# Refining a minibinder against protocadherin gamma-A1

The target was a cadherin domain of human protocadherin gamma-A1, a cell-surface adhesion protein.

Target sequence: QLEELEFKMNEITTPGTRVSLPFGQDLDVGMNSLQSYQLSSNPHFSLDVQQGADGPQHPEMVLQSPLDREEEAVHHLILTASDGGEPVRSGTLRIYIQVVDANDNPPAF

Starting minibinder, 65 residues long: SSSSSSEEKAELRKQLAGLRRLLRMLQRKYRRAVAEGKDPEKAAKIKKQIAIVRSRIAAILAKLS

In silico complex, binder last:
């Protein structure tokens, strides 16, 4: 039933950080058929599909390049999932990632 | 130690490479902000971010040693 996903990432998030994405039933594809996932083209995130030990494949988004709030404060991506059915069923998820300032330090004197 | 330790070190090396890329980007932004000289708070913010990233790099290097 998910049509969009919205979350925040710190501007200084370490490249290589992974974010789990919805899969299968949440994206209106069959859980018993071959699933295919595609993330819209962008320079910061890649898609890595993990094989569950006893379950369906599930996609993860991987940060590849550093984020820069001044360059792009909100990233808009589309995840497309398709099954191997006949006819093919597919679903889309709009992903909004808000880049926020770091807040890791304690107060200075 | 164990084979899980080997996987842990591989993951740490990936994080290290990513943090080094982030550090290089922040250093470029810092040099540009200083050269422009128009917003001292922007330069100070980037300098603070550099310190955080360097601390994370040092922590990973300690785990890999």
């Amino acid at each position: 039933q998910l049509e969009e996903l919205e979350f925040k990432m710190n501007e200084i998030t370490t490249p290589g950080t992974r974010v789990s994405l919805p899969f299968g039933q949440d994206l209106d594809v069959g859980m018993n058929s071959l699933q295919s996932y595609q993330l819209s083209s962008n320079p910061h995130f890649s898609l890595d599909v993990q094989q569950g030990a006893d379950g369906p494949q599930h996609p993860e988004m991987v940060l590849q390049s550093p984020l820069d709030r001044e360059e792009e404060a909100v990233h808009h991506l589309i995840l497309t999932a398709s099954d191997g059915g006949e006819p093919v069923r597919s679903g889309t998820l709009r992903i909004y990632i808000q880049v926020v300032d770091a807040n890791d330090n304690p107060p200075a004197f | 130690s164990s084979s899980s330790s080997s996987e842990e070190k591989a993951e740490l090396r990936k994080q290290l490479a990513g943090l080094r890329r982030l550090l290089r980007m922040l250093q470029r932004k810092y040099r540009r902000a200083v050269a422009e000289g128009k917003d001292p708070e922007k330069a100070a913010k980037i300098k603070k971010q550099i310190a955080i990233v360097r601390s994370r790099i040092a922590a990973i290097l300690a785990k890999l040693s």

The site lay in the target's loops, comprising Glu11 to Pro15, Gln64 to Asp68, Glu70 and Asp101, and the binder faced it with two helices. Each variant was made from the current lead, the best design up to that point. None of these binders was made or assayed; all structures and outcomes were computed.

## 1. Gln49Leu and Arg56Asp

Together, Gln49Leu and Arg56Asp on helix 2 were strongly disfavored by the calculation. Gln49 had hydrogen-bonded to target Glu11, and Arg56 to the backbone of target Ile12; the variant had no reliable binding mode. Leucine's side chain cannot hydrogen-bond, and aspartate brought negative charge toward an acidic site, so either could have contributed.

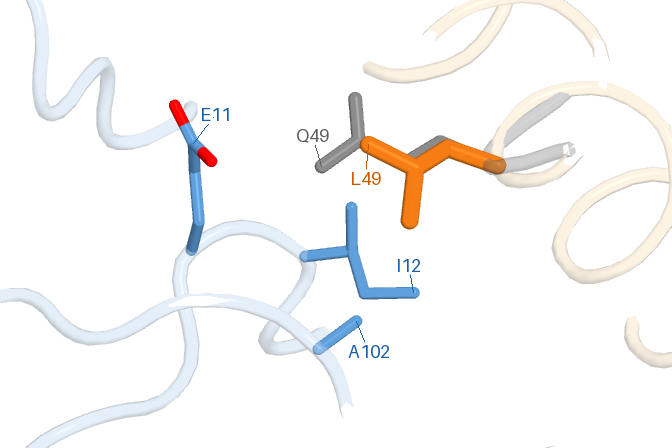
Gln49Leu overlaid on the earlier pose, with the old side chain gray, the new one orange, and target Glu11, Ile12 and Ala102 blue. Only one of the repeated predictions is pictured each time, with dashes for its possible hydrogen bonds; some don't hold up in repeat predictions, and the text doesn't count them.

## 2. Leu19Pro and Leu26Asn

Predicted binding was far weaker with Leu19Pro and Leu26Asn on helix 1. Leu19 had rested against target Thr14, while Leu26 had grazed target Ile12. The variant could not be placed with confidence. Proline may have disrupted the helix, though its effect was not separated from that of the polar asparagine.

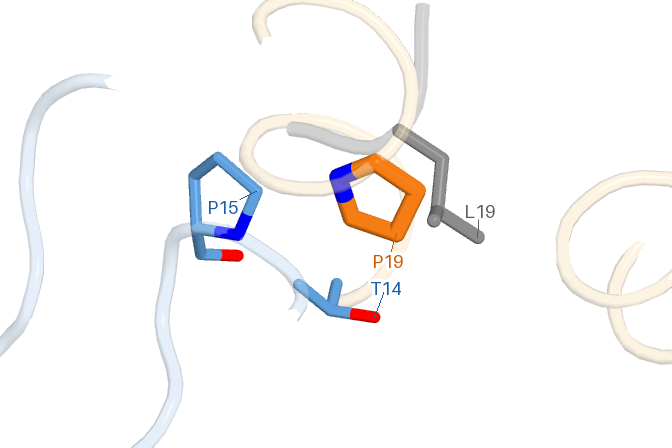
Leu19Pro overlaid on the earlier pose, beside target Thr14 and Pro15.

## 3. Lys29Glu

Lys29Glu alone was predicted to be severely damaging. From helix 1, the lysine had formed salt bridges with target Glu11 and Asp68. Reversing its charge left no convincing complex, probably because attraction to these carboxylates became repulsion.

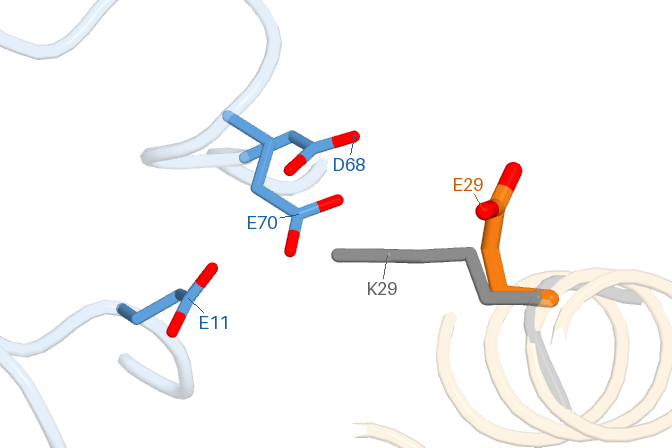
Lys29Glu overlaid on the earlier pose, near target Glu11, Asp68 and Glu70.

## 4. Lys29His and Gln49Tyr

The variant carrying Lys29His and Gln49Tyr underperformed the starting design in silico. Tyr49 hydrogen-bonded to target Glu11 and Asp101, but His29, shorter than lysine and mostly neutral, made no lasting contact. Binder Lys45 also lost its bridge to target Asp101, and binder Asp39 came near the like-charged target Glu70. These electrostatic costs seemingly outweighed anything the tyrosine added.

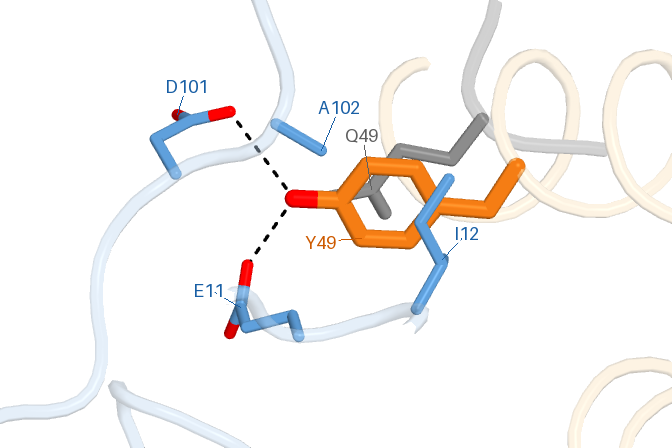
Gln49Tyr with target Glu11, Ile12, Asp101 and Ala102.

## 5. Arg21Met and Ser55Ala

Predicted affinity was higher with Arg21Met and Ser55Ala, and this variant became the current lead. On helix 1, Arg21 had only brushed target Pro15, Gln64 and Pro66, whereas methionine settled against Pro66, a natural match for its nonpolar side chain. Position 55 on helix 2 made no stable contact before or after. Methionine was thus the likelier cause, although neither mutation was tried alone.

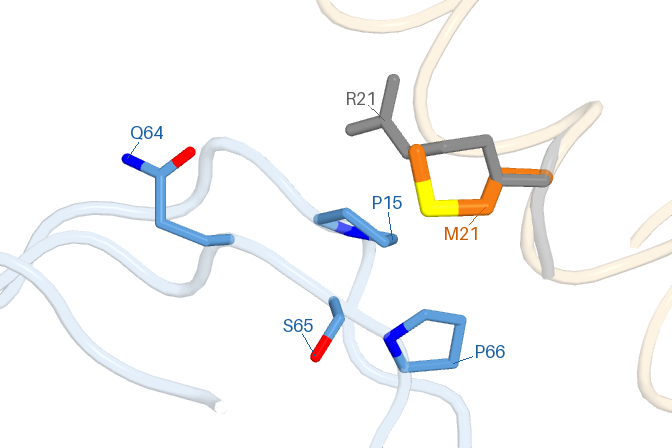
Arg21Met with target Pro15, Gln64, Ser65 and Pro66.

## 6. Leu19Asp

The calculation favored Leu19Asp, which was carried into the current lead. Leucine had simply leaned on target Thr14; aspartate kept that contact and added a hydrogen bond. Elsewhere, binder Met21 reached target Pro15, binder Lys42 lay against target Glu70, and binder Arg56 hydrogen-bonded to Thr14. Threonine carries a hydroxyl as well as a methyl group, which may explain why a small polar partner suited it.

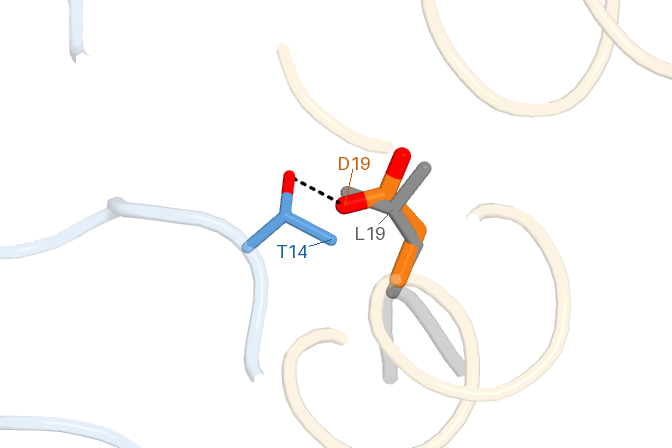
Leu19Asp beside target Thr14.

## 7. Ser2Asn, Lys9Arg, Met25Phe and Ala55Leu

Combining Ser2Asn, Lys9Arg, Met25Phe and Ala55Leu was predicted to be advantageous, and all four entered the current lead. On helix 1, Met25 had touched target Pro66, while the broader phenylalanine covered both Pro66 and Asp68. Binder positions 2 (in a loop), 9 (helix 1) and 55 had no persistent target contact either way. The ring's wider packing was a plausible explanation, but it was not isolated.

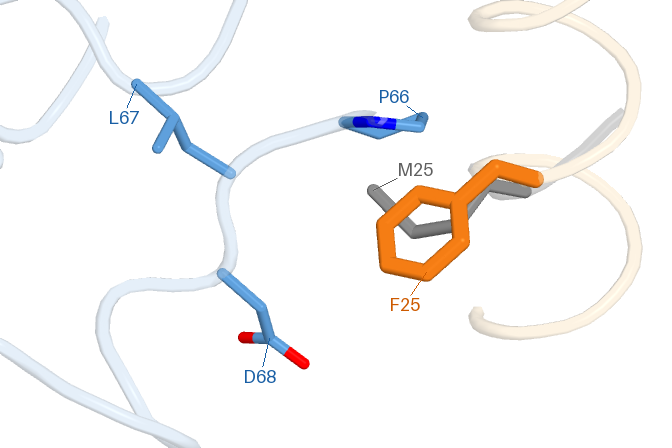
Met25Phe with target Pro66, Leu67 and Asp68.

## 8. Lys29His and Arg56Tyr

With Lys29His and Arg56Tyr, predicted affinity was much lower. His29 only skimmed target Asp68, giving up lysine's salt bridges. Tyr56 lay against target Ile12 but lacked arginine's hydrogen bonds to the Ile12 backbone and Thr14, and binder Leu22 came away from target Pro15. Both helices had lost polar anchors, which probably explained the decline.

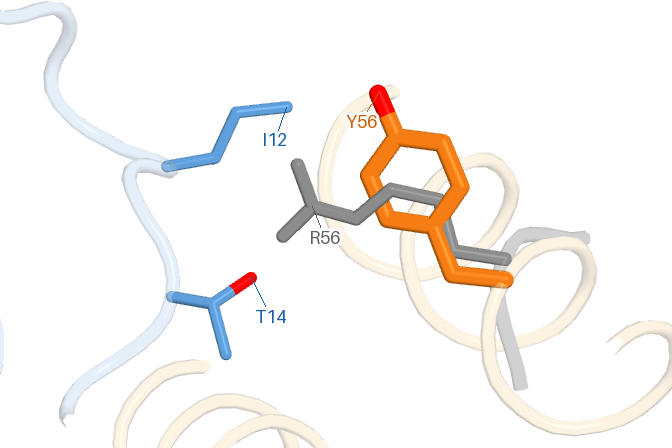
Arg56Tyr with target Ile12 and Thr14.

## 9. Leu22Arg and Lys29Glu

Leu22Arg paired with Lys29Glu underperformed badly in silico. Leu22, on helix 1, had nestled among target Ile12, Pro15 and Pro66, a nonpolar patch seemingly ill-suited to arginine. No dependable pose emerged, but reversing the salt-bridging Lys29 had already done that alone, so the arginine's own cost remained unknown.

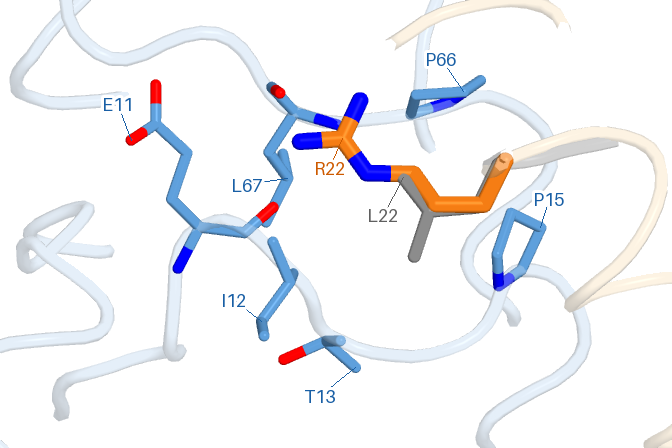
Leu22Arg overlaid on the earlier pose, among target Glu11, Ile12, Thr13, Pro15, Pro66 and Leu67.

## 10. Lys45Arg

Lys45Arg was predicted to be tolerated, with no clear gain, so the current lead stood. On helix 2, lysine had bridged target Glu11 and Asp101; arginine bridged Glu70 and Asp101 instead. Exchanging one acidic partner for another appeared to be an even trade.

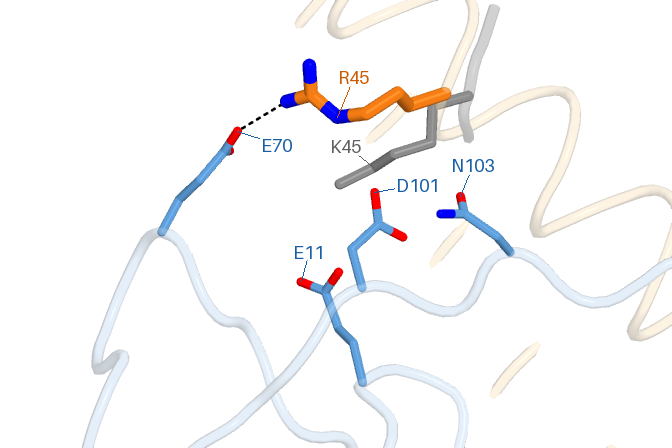
Lys45Arg with target Glu11, Glu70, Asp101 and Asn103.

## 11. Met21Arg, Phe25Leu, Gln49Lys and Arg56Lys

The calculation heavily disfavored the combination of Met21Arg, Phe25Leu, Gln49Lys and Arg56Lys. Arg21 left the target's prolines for Ser65 and the Gln64 backbone, Leu25 kept target Pro66 but lost Asp68, and binder Leu22 lost target Pro15. Lys49 bridged target Glu11 and Asp101 while binder Lys45 released Glu11, and Lys56 preserved arginine's hydrogen bonds. The new polar contacts apparently could not offset the thinner packing along helix 1.

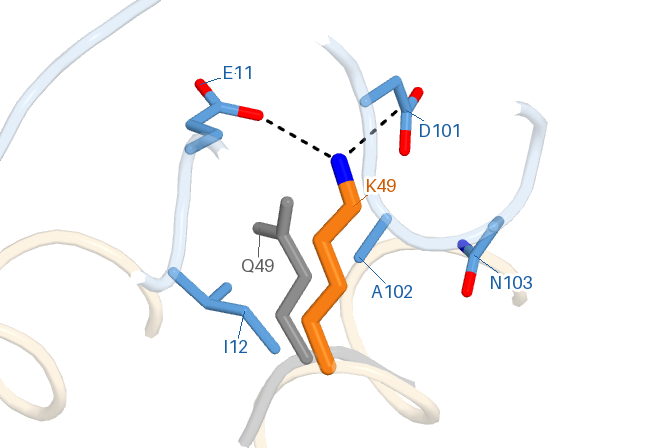
Gln49Lys with target Glu11, Ile12, Asp101, Ala102 and Asn103.

## 12. Gln15Leu, Asp19Trp, Met21Phe and Lys29Arg

Gln15Leu, Asp19Trp, Met21Phe and Lys29Arg, all on helix 1, made predicted binding much weaker. Position 15 stayed marginal, and Phe21 retained methionine's proline contacts. Trp19 reached target Phe109 but gave up the hydrogen bond to Thr14, while Arg29 bridged target Asp68 without Glu11. Binder Arg56 also lost its backbone bond, and binder Leu22 and Phe25 lost some packing, so the cost may have been widely shared.

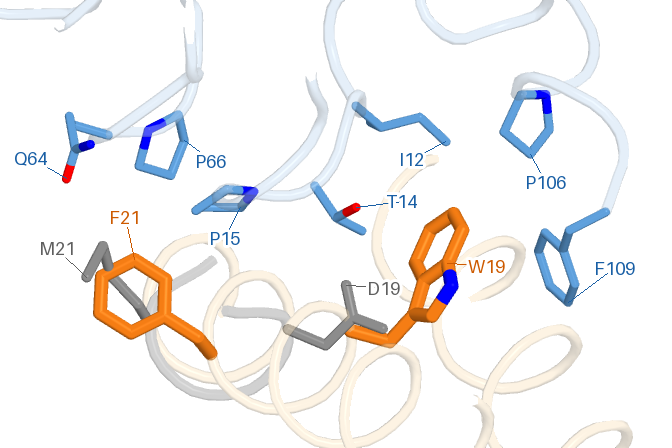
Met21Phe and Asp19Trp with target Ile12, Thr14, Pro15, Pro66 and Phe109.

## 13. Leu22Phe, Phe25Tyr, Lys45Gln and Arg56Ser

Predicted affinity was far lower for Leu22Phe, Phe25Tyr, Lys45Gln and Arg56Ser together. The binder shifted: Phe22 spread onto target Thr13 and Thr14, Tyr25 hydrogen-bonded to the target backbone, and binder Arg28 and Arg32 found salt bridges. However, Gln45 lacked lysine's bridges, Ser56 lacked arginine's hydrogen bonds, and binder Asp19 left target Thr14. The new arrangement seemed a poor substitute for those anchors.

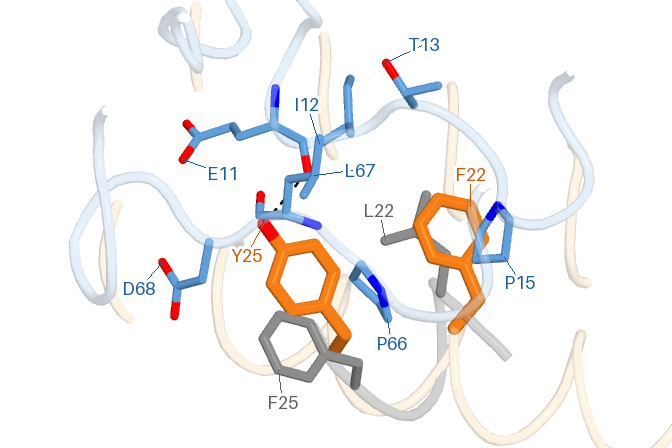
Leu22Phe and Phe25Tyr with target Glu11, Ile12, Thr13, Pro15, Pro66, Leu67 and Asp68.

## 14. Phe25Tyr, Leu26Asp, Lys48Arg and Ile52Glu

The set Phe25Tyr, Leu26Asp, Lys48Arg and Ile52Glu was predicted to be highly damaging. Tyr25 added contact with target Leu67, position 26 still only grazed target Ile12, and position 48 stayed unengaged. On helix 2, Glu52 abandoned isoleucine's packing against Ile12, and binder Lys29 and Gln49 both lost their bonds to target Glu11. Placing carboxylates beside a hydrophobic residue in an acidic site was a likely liability.

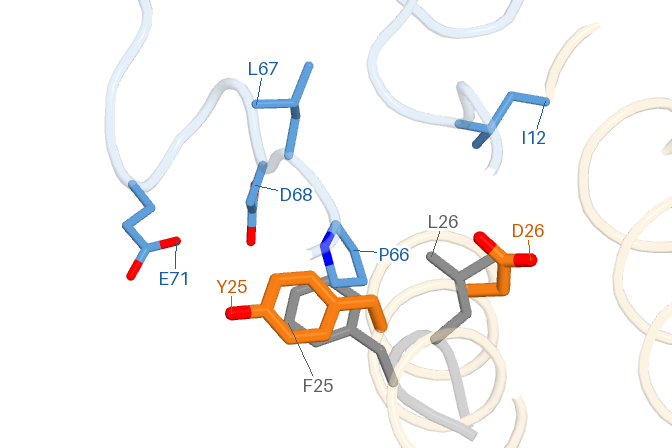
Phe25Tyr and Leu26Asp with target Ile12, Pro66, Leu67, Asp68 and Glu71.

## 15. Lys29Glu, Lys45Arg, Ile52Val and Arg56Lys

In silico, the variant with Lys29Glu, Lys45Arg, Ile52Val and Arg56Lys greatly underperformed the current lead. The original residues had supplied salt bridges, packing and hydrogen bonds around target Glu11 and Ile12, and no trustworthy complex remained. Three mutations were conservative, and the charge reversal at position 29 was probably sufficient, as in variant 3.

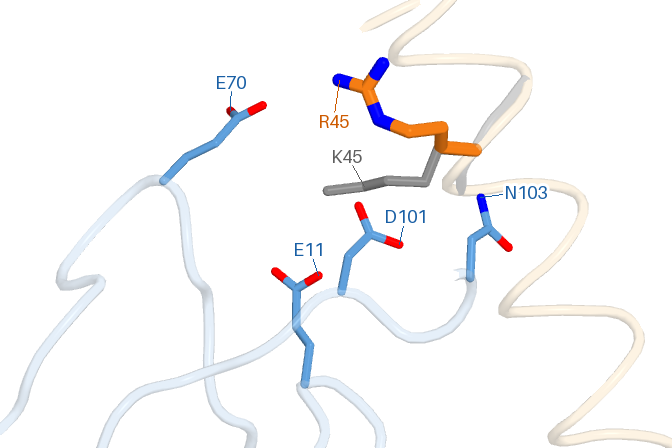
Lys45Arg overlaid on the earlier pose, near target Glu11, Glu70, Asp101 and Asn103.

## 16. Met21Trp and Arg56Tyr

Met21Trp with Arg56Tyr gave weaker predicted binding. Tryptophan extended methionine's contacts to target Gln64 and Ser65, but Tyr56 had no steady partner and binder Leu22 slipped off target Pro15. The extra aromatic surface apparently did not repay the loss of arginine's hydrogen bonds.

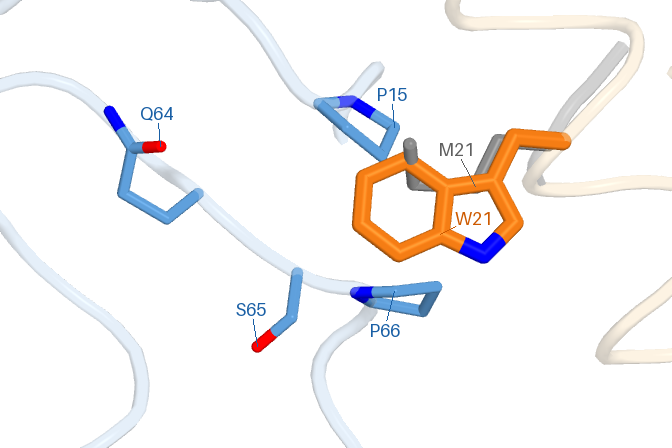
Met21Trp with target Pro15, Gln64, Ser65 and Pro66.

## 17. Gln49Arg

Gln49Arg left predicted affinity essentially unchanged and was not kept. Arginine still touched target Ile12 and replaced glutamine's hydrogen bond with salt bridges to target Glu11 and Asp101. Binder Lys45 lost those same bridges, while binder Lys29 gained one to target Glu70. The neighboring cations at 45 and 49 may have competed for partners.

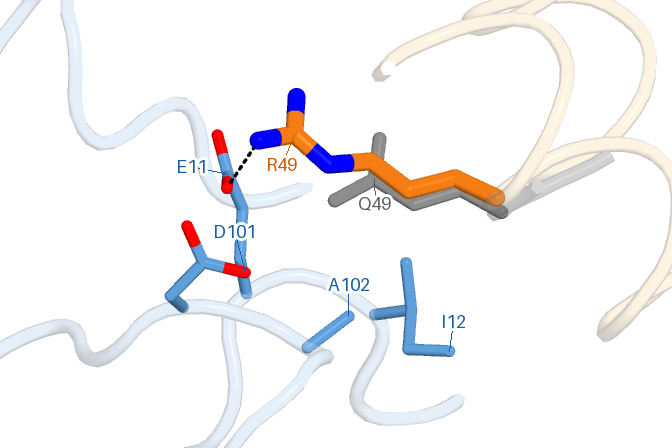
Gln49Arg with target Glu11, Ile12, Asp101 and Ala102.

## 18. Lys42Met and Ile52Phe

Lys42Met and Ile52Phe on helix 2 were neutral in the calculation, leaving the current lead in place. Met42 stayed against target Glu70 without lysine's salt bridge, and binder Lys29 picked up a bridge to that glutamate, perhaps compensating. Phe52 covered target Ile12 as isoleucine had.

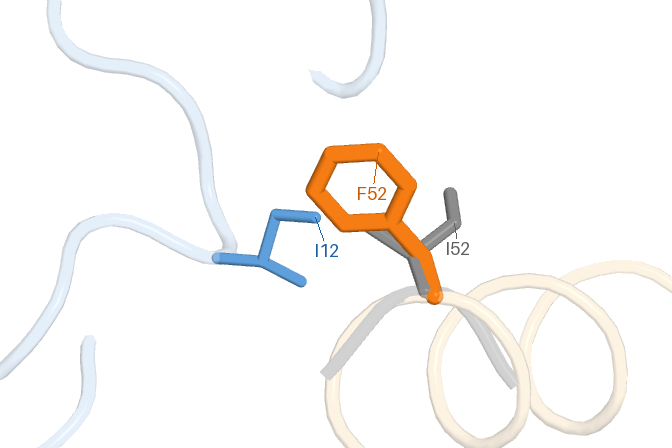
Ile52Phe beside target Ile12.

## The resulting design

Variant 7 was the best overall, with far stronger predicted binding than the start. It carried Ser2Asn, Lys9Arg, Leu19Asp, Arg21Met, Met25Phe and Ser55Leu, the last by way of alanine.

Final sequence: SNSSSSEERAELRKQLAGDRMLLRFLQRKYRRAVAEGKDPEKAAKIKKQIAIVRLRIAAILAKLS

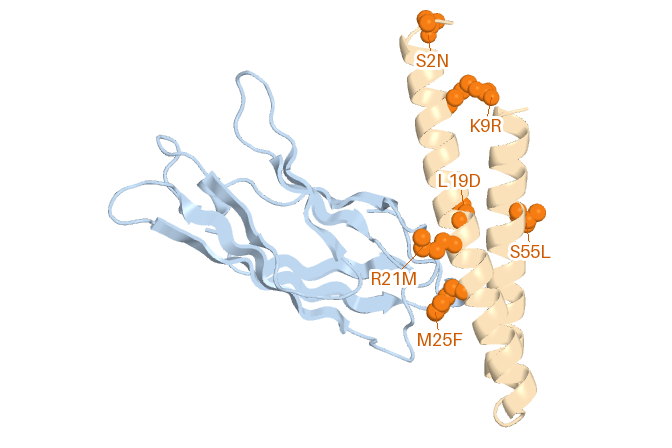
The final complex, with the target pale blue, the binder pale orange and side chains that differ from the start as orange spheres.

## What this target wants from a binder

The predictions favored a nonpolar center on the binder: Met21, Leu22 and Phe25 over the target's Pro15 and Pro66 patch, with Leu22 and a hydrophobic residue at 52 against target Ile12. Beside that center, they favored hydrogen bonds from Asp19 and Arg56 to target Thr14, and from Arg56 to the Ile12 backbone.

Facing the target's acidic Glu11, Asp68, Glu70 and Asp101, they favored lysine at binder position 29, lysine or arginine at 45, and glutamine or arginine at 49. The charge at 42 appeared dispensable, and extra positive charge at 49 brought no computed gain.

The clearest thing to avoid was glutamate at 29. Variants that replaced Arg56, put proline in helix 1 or set acids beside target Ile12 were also disfavored, though always with other mutations present. Added bulk brought no predicted benefit when the established hydrogen bonds were lost along with it.